# Minibinder mutations against 1,4-dihydroxy-2-naphthoyl-CoA hydrolase

The target is 1,4-dihydroxy-2-naphthoyl-CoA hydrolase from Cyanobacteriota.

Target sequence: MSFTYNRTVRFQDTDAAGVVYFANVLGICHEAYEESLEASSINLKDFFTNPSVAFPIVHASVDFLRPMFVGDKLLISLIPQKIGVEKFEITYEVTVAEVVVAKAITRHVCIDASSRSKQELPDEIVQWLETNRRDAEGAERRRSREIM

Starting binder: MEIVIVEVDGFRYEFRFYTTEDGIQRVEIDDLDDDDDEAVGSLIAVVFAPVERNGEKVYELEGARVLQ

This is the structural model for those sequences.
Amino acid sequence: MSFTYNRTVRFQDTDAAGVVYFANVLGICHEAYEESLEASSINLKDFFTNPSVAFPIVHASVDFLRPMFVGDKLLISLIPQKIGVEKFEITYEVTVAEVVVAKAITRHVCIDASSRSKQELPDEIVQWLETNRRDAEGAERRRSREIM
Amino acid sequence: MEIVIVEVDGFRYEFRFYTTEDGIQRVEIDDLDDDDDEAVGSLIAVVFAPVERNGEKVYELEGARVLQ
């Protein structure tokens, strides 16, 4: 199964029109990313405060399919994929009551935190990518077989 | 299409706001300096300011942090 994260929309997530705006969609997706790392036994403090290695986001895309309102119960699924020796992407799908309301993509680049030069993904991150990719592939096959 | 460019800590980020041909509202954000092998910034995950639909610009002005 792909990694999933449950999140209820809070008032602070919404703008003056009462809907979740694009930057908060990315923030909510980032929570799911953090939870996925932790579920793979990656210590978040060590990861995000590592003085030697960092994984900055260099691209993001958000598709808004339906508005999200305070109190909506979001299910966020994510699928990470290695896209090069130094880069990975995460694809997110956000659903409310089984309806896709938003999709997002983030692209991350591994750098030396001091020089900010690009470098190869460490083995721990490659293992995280492979584990979550395999789980997502298993969910895809189960979903295809349920057509009856 | 609406385009806004923001500079944080010497790195430039382009925000693009548009509706796809299928009617889907999309926002894209790119680090304009990423094509260089020398240095990479990261602003995208730290933009919390509301999007101003009439002004065509993204408000996030108070502080940008590098996130991963």
């Amino acid at each position: 199964m792909s990694f999933t994260y449950n999140r209820t929309v809070r008032f602070q997530d919404t703008d003056a029109a009462g809907v979740v705006y694009f930057a908060n969609v990315l923030g909510i997706c980032h929570e799911a990313y953090e939870e996925s790392l932790e579920a793979s036994s990656i210590n978040l403090k060590d990861f995000f405060t590592n003085p030697s290695v960092a994984f900055p986001i260099v691209h993001a895309s958000v598709d808004f399919l339906r508005p999200m309102f305070v109190g909506d119960k979001l299910l966020i699924s994510l699928i990470p994929q290695k896209i090069g020796v130094e880069k990975f992407e995460i694809t997110y799908e956000v659903t409310v009551a089984e309806v896709v309301v938003a999709k997002a993509i983030t692209r991350h680049v591994c750098i030396d935190a001091s020089s900010r030069s690009k470098q190869e993904l460490p083995d721990e991150i490659v293992q995280w990518l492979e584990t979550n990719r395999r789980d997502a592939e298993g969910a895809e096959r189960r979903r295809s077989r349920e057509i009856m | 299409m609406e385009i806004v460019i923001v500079e944080v800590d010497g790195f430039r980020y382009e925000f693009r706001f548009y509706t796809t041909e299928d009617g889907i509202q999309r926002v894209e954000i790119d680090d304009l300096d990423d094509d260089d092998d020398e240095a990479v910034g990261s602003l995208i995950a730290v933009v919390f300011a509301p999007v101003e639909r009439n002004g065509e610009k993204v408000y996030e002005l108070e502080g940008a942090r590098v996130l991963q």

All structures and binding effects here are predicted by computation, not measured in a laboratory.

## F to Y at position 11, E to W at 28, I to L at 29

Problem: How do these strand mutations affect the starting binder, our first working design?

Solution: Predicted affinity falls, and they are dropped. Binder L29 keeps the backbone hydrogen bond to target A60 and adds packing there, W28 gains contact with target H59, and Y11 stays peripheral. These contacts do not explain the loss.

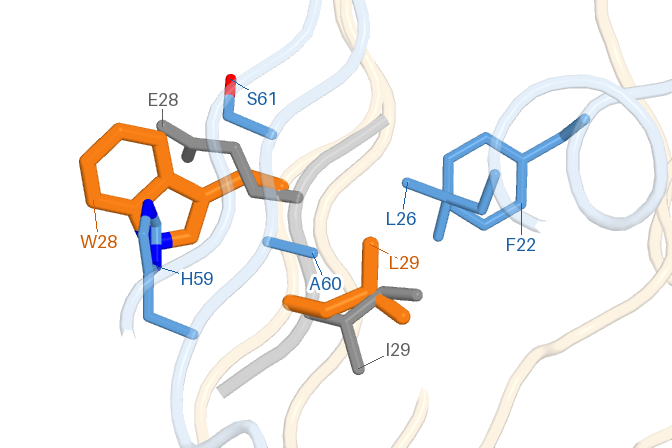
Mutations at binder positions 28 and 29 near target H59, A60 and S61, with old side chains gray, new ones orange and target residues blue. Only one of the repeated predictions is pictured each time, with dashes for its possible hydrogen bonds; the text goes by what most predictions agree on, which may be fewer bonds.

## V to W at position 27, F to Q at 48, P to R at 50

Problem: What follows from enlarging one binder strand residue and making two other positions polar?

Solution: Predicted affinity is about level, so the working design stays. Binder Q48 gains a hydrogen bond to target N24, while R50 makes no lasting contact. W27 still meets target F22 but loses target F64, and binder F17 leaves F22. Gains and losses may cancel.

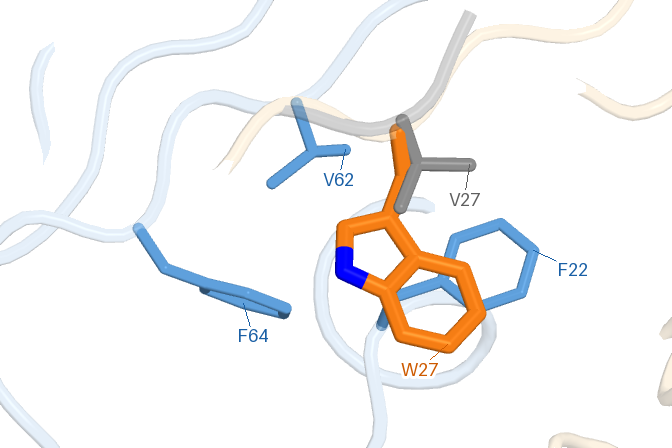
V to W at binder position 27, with target F22, V62 and F64.

## Q to L at position 25, V to A at 27, I to L at 44

Problem: How does the binder respond to two strand mutations and one in its helix?

Solution: Predicted affinity hardly moves, and none is kept. Binder A27 gives up packing against target F22 and F64, but positions 25 and 27 retain their backbone bonds to target F64 and V62. That pairing, with new packing from binder A39 and L43, may cushion the loss.

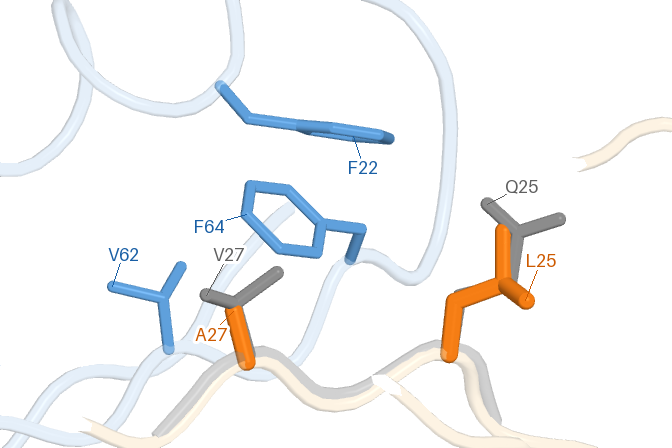
Mutations at binder positions 25 and 27, with target F22, V62 and F64.

## D to P at position 31, E to D at 38, Q to D at 68

Problem: What happens with a strand proline and aspartates in the binder's loop and tail?

Solution: The calculation is essentially indifferent, and the working design stands. Binder P31, lacking an amide hydrogen, loses the backbone bond to target V58. D68 loses target H30 and F48, and the pose shifts. Why this costs so little is unclear.

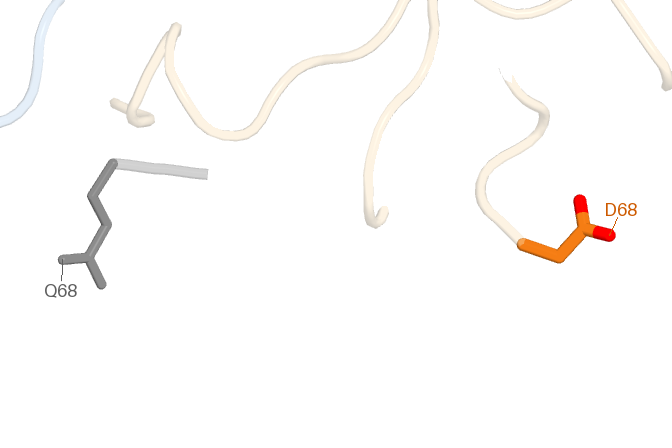
Q to D at binder position 68, with the old binder laid onto the new pose and no target residue near enough to draw.

## I to M at position 24, D to N at 30, V to E at 40

Problem: What comes of mutating three binder residues that touch the target?

Solution: The trial is strongly disfavored by the calculation and discarded. Binder I24 originally rests on target D63 and L65, D30 hydrogen-bonds to target H59, and V40 lies against target I111 and K118. The mutant cannot be placed reliably, so the cause is uncertain.

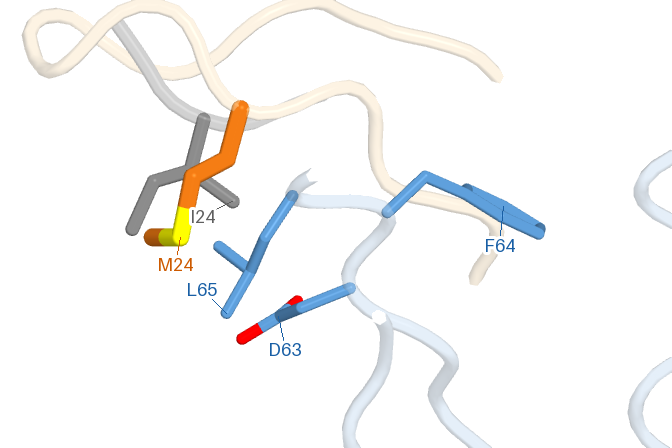
I to M at binder position 24, with target D63, F64 and L65.

## S to D at position 42, P to F at 50, L to I at 61

Problem: How do mutations at three binder positions with little target contact fare?

Solution: Predicted affinity rises, and this becomes the working design. Binder D42 presses against target P56 and hydrogen-bonds to the backbone of target I57, which serine only grazed. F50 reaches target F22, an aromatic partner, while I61 stays clear. Binder L43 and V47 also gain packing, so credit cannot go to one mutation.

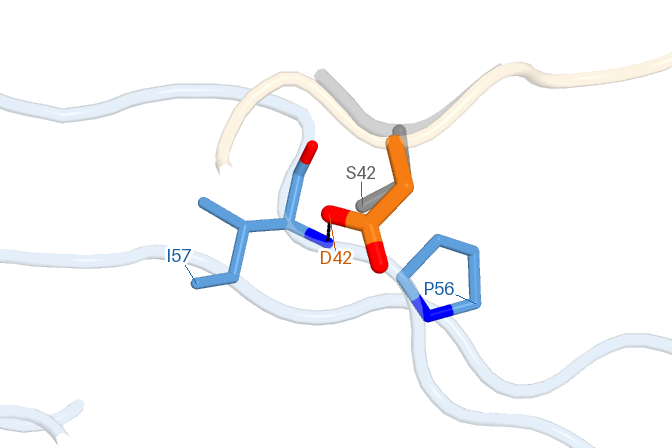
S to D at binder position 42, with target P56 and I57.

## E to N at position 28, I to V at 29, D to Y at 34

Problem: What if two binder strand residues shrink and a loop aspartate turns aromatic?

Solution: Predicted affinity is much lower, and the working design is retained. Binder V29 loses isoleucine's packing on target F22 and A60, and Y34 cannot keep the salt bridge to target K118. N28 remains marginal. The binder adopts a different pose, perhaps because those anchors are gone.

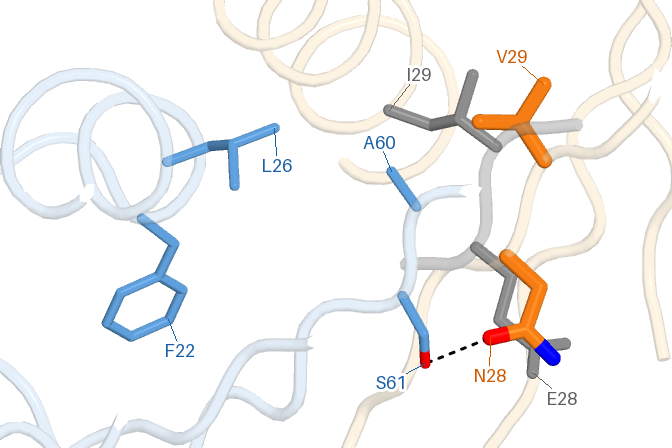
Mutations at binder positions 28 and 29, with target F22, L26, A60 and S61.

## D to A at position 42, F to P at 50, R to K at 65

Problem: What is the effect of trimming the binder's loop aspartate, restoring its proline and swapping a basic residue?

Solution: The set is computed to be unfavorable and is dropped. Binder A42 has no carboxylate to bond with target I57, and P50 meets target Y21 instead of F22. Binder L43 and V47 lose packing too, apparently outweighing gains at V40 and F48.

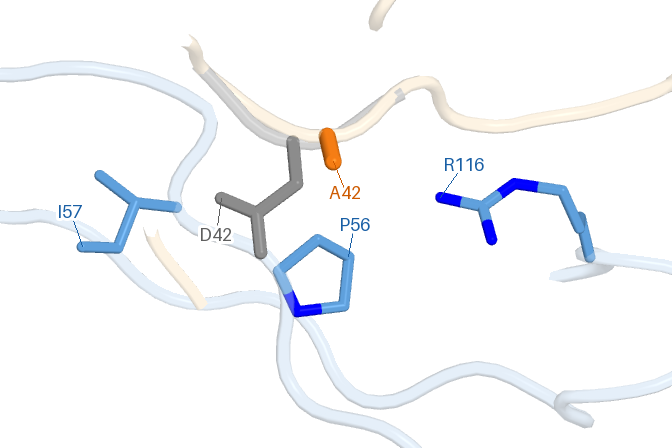
D to A at binder position 42, with target P56, I57 and R116.

## D to Y at position 30, V to D at 40, G to Y at 41

Problem: How does the complex take two new binder tyrosines and another loop acid?

Solution: Predicted affinity falls, so nothing carries forward. Binder Y30 touches target H59 without aspartate's hydrogen bond, a possible cause. D40 keeps the backbone bond to target R116, Y41 adds little, and the salt bridge to target K118 passes from binder D34 to D37.

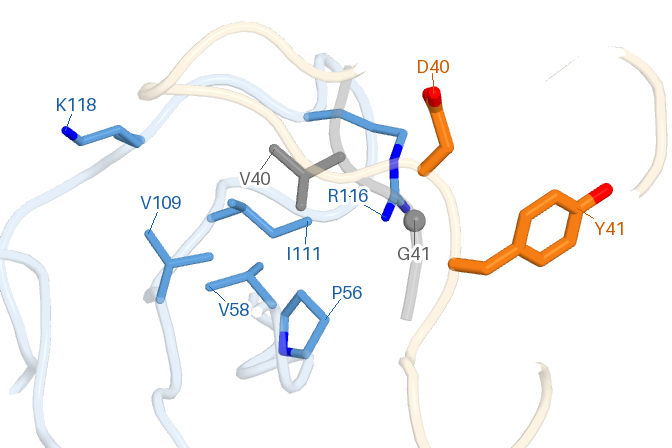
Mutations at binder positions 40 and 41, with target P56, I111, R116 and K118.

## R to M at position 26, I to K at 44, F to V at 50

Problem: What results from removing a binder strand charge, adding a helix charge and shrinking an aromatic residue?

Solution: The trial is predicted to destabilize the complex greatly and is rejected. Neutral binder M26 cannot form a salt bridge with target D63. K44 hydrogen-bonds to target H30 but loses the greasy contact with target I57. V50 still reaches target F22, presumably covering less of it.

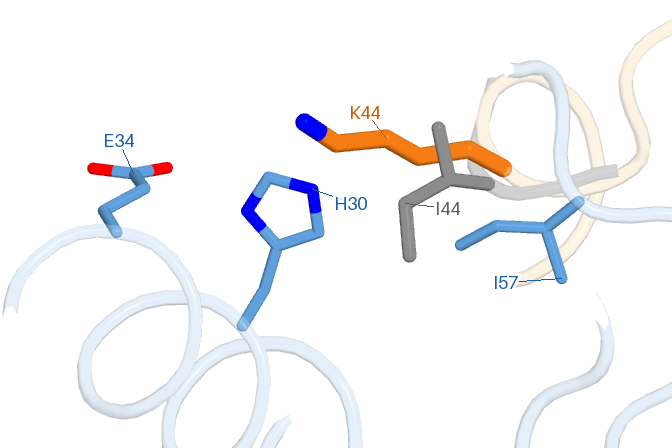
I to K at binder position 44, with target H30, E34 and I57.

## E to Q at position 2, D to S at 42, F to K at 48

Problem: What do a binder strand glutamine, a loop serine and a helix lysine do together?

Solution: Predicted affinity is lower, leaving the working design in place. Binder S42 lets go of target P56 and I57, K48 loses the ring's contact with target A23, and F50 slips off target F22. Q2 lies outside the interface, making these losses the likelier cause.

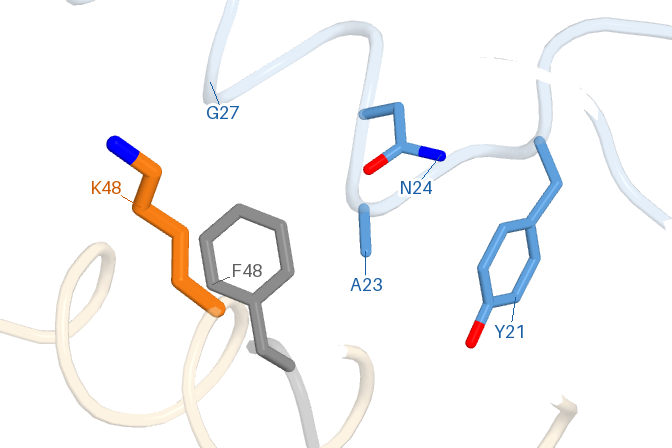
F to K at binder position 48, with target Y21, A23, N24 and G27.

## R to Q at position 26, D to A at 34, F to Y at 48

Problem: How does the binder fare with two charges neutralized and a hydroxyl added to its helix?

Solution: The calculation disfavors this trial, and it is set aside. Binder Q26 and A34 still hydrogen-bond to target D63 and K118, respectively, but both salt bridges vanish. Y48 sits on target A23 as before. Neutral bonds seem a poor substitute for these charge pairs.

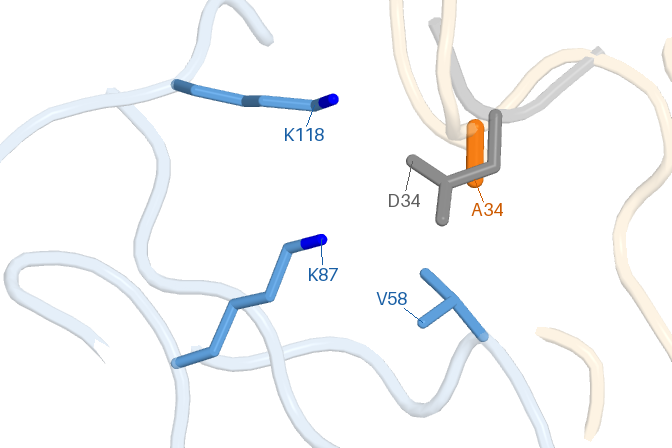
D to A at binder position 34, with target V58, K87 and K118.

## D to S at position 30, D to H at 35, D to G at 42

Problem: What happens when three binder aspartates are replaced?

Solution: Predicted affinity drops, and the aspartates stay. Binder S30 preserves the hydrogen bond to target H59, and position 35 had little contact to lose. G42 forfeits its hold on target P56 and I57, the most plausible cost.

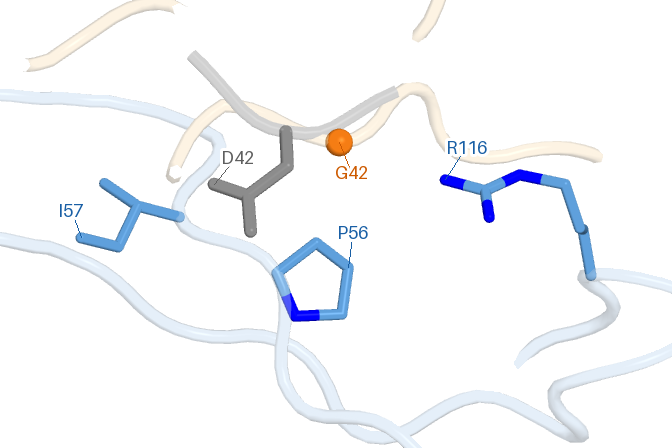
D to G at binder position 42, with target P56, I57 and R116.

## I to V at position 24, E to Q at 28, F to K at 50

Problem: How do two conservative binder strand mutations combine with a strand lysine?

Solution: They are predicted to destabilize the complex and are not adopted. Binder V24 keeps target D63 and L65, and Q28 gains target H59. K50, however, abandons target F22, suggesting that a charged chain suits this aromatic surface less than a ring does.

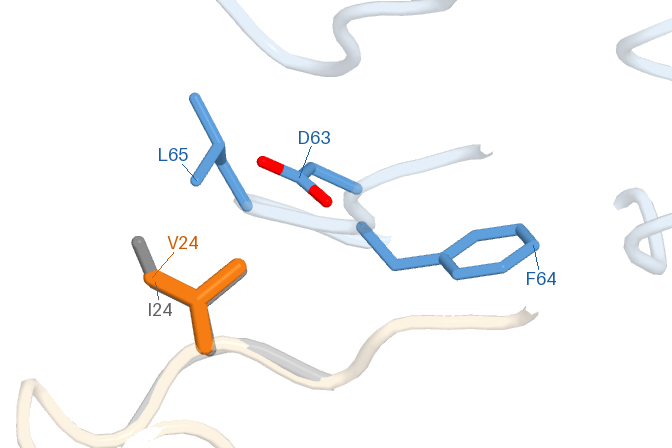
I to V at binder position 24, with target D63, F64 and L65.

## A to V at position 39, V to Y at 40, L to I at 43

Problem: What follows from enlarging two binder loop residues and reshaping one in the helix?

Solution: Predicted affinity is higher, giving a new working design. Where alanine met only target R116, binder V39 nestles against target P56, V58, I111 and K118 and forms backbone bonds with R116. Y40 adds packing on R116, while I43 keeps leucine's contacts. Binder D37 gains a backbone bond to target K118. A better-seated loop probably explains the gain.

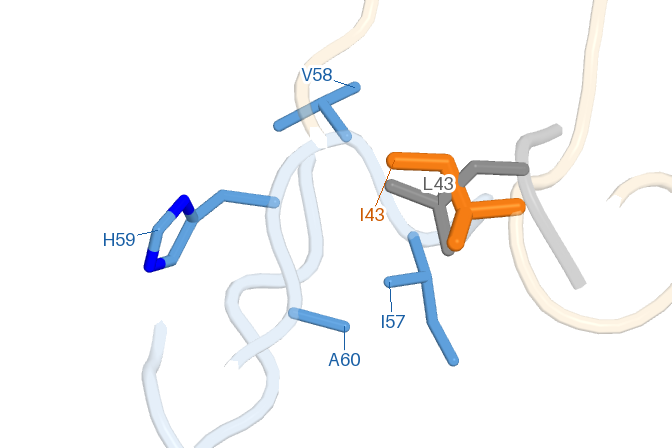
L to I at binder position 43, with target I57, V58, H59 and A60.

## D to S at position 36, E to K at 38, E to N at 60

Problem: Does replacing three acids in the binder's loops matter?

Solution: Predicted affinity is nearly unchanged, and the working design remains. Binder K38 leans on target R116 as glutamate did, S36 only brushes target K118, and N60 stays away. None of these acids had a salt bridge to the target to lose.

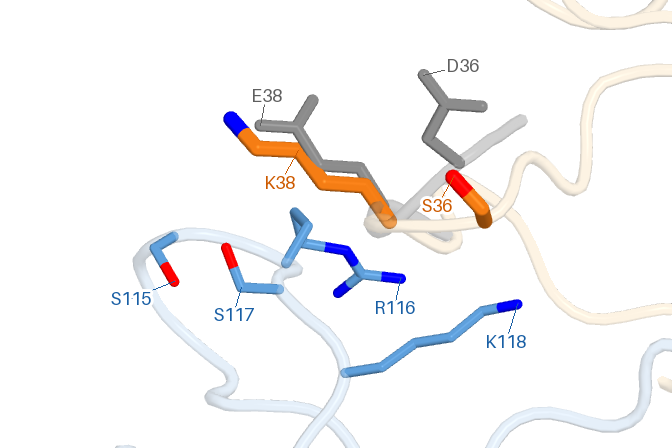
Mutations at binder positions 36 and 38, with target S115, R116, S117 and K118.

## F to M at position 17, R to V at 26, D to G at 42

Problem: What is the effect of smaller residues at three binder contact points?

Solution: Predicted affinity falls sharply, and the trial is discarded. Binder M17 loses target F22, V26 loses the salt bridge to target D63, and G42 loses the bond to target I57. The pose shifts, also pulling binder I44 and F50 from their partners.

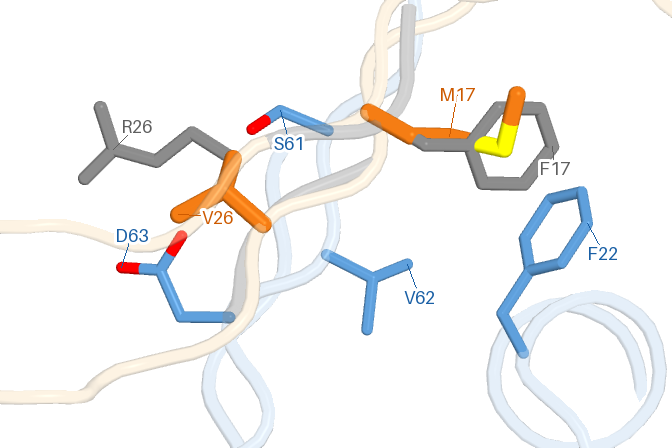
Mutations at binder positions 17 and 26, with target F22, S61, V62 and D63.

## The final design and what the target wants

The best design carries V39, Y40, D42, I43, F50 and I61. Its predicted affinity is far higher than the starting binder's, with a confidently modelled interface.

Final binder: MEIVIVEVDGFRYEFRFYTTEDGIQRVEIDDLDDDDDEVYGDIIAVVFAFVERNGEKVYEIEGARVLQ

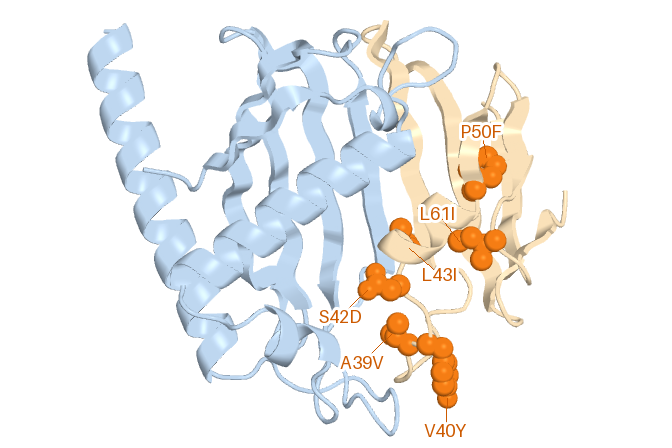
The final complex, with the target pale blue, the binder pale orange and mutated side chains as orange spheres.

The predictions favor a binder strand whose positions 25, 27, 29 and 31 pair through the backbone with target F64, V62, A60 and V58. They favor hydrophobic cover for target F22 from binder F15, F17, V27, V47 and F50, and for target A23, L26 and I57 from the binder's helix. In the loop, the preferred arrangement has binder V39 against target P56, V58 and I111, with Y40 on target R116.

The favored polar anchors are binder R26 with target D63, D34 with target K118, D42 with the backbone of target I57, and a hydrogen-bonding residue at 30 for target H59.

The calculations argue against removing those anchors, placing lysine at binder positions 44, 48 or 50, or putting an acid at 40. Because every trial combines mutations, these preferences for individual positions remain inferences.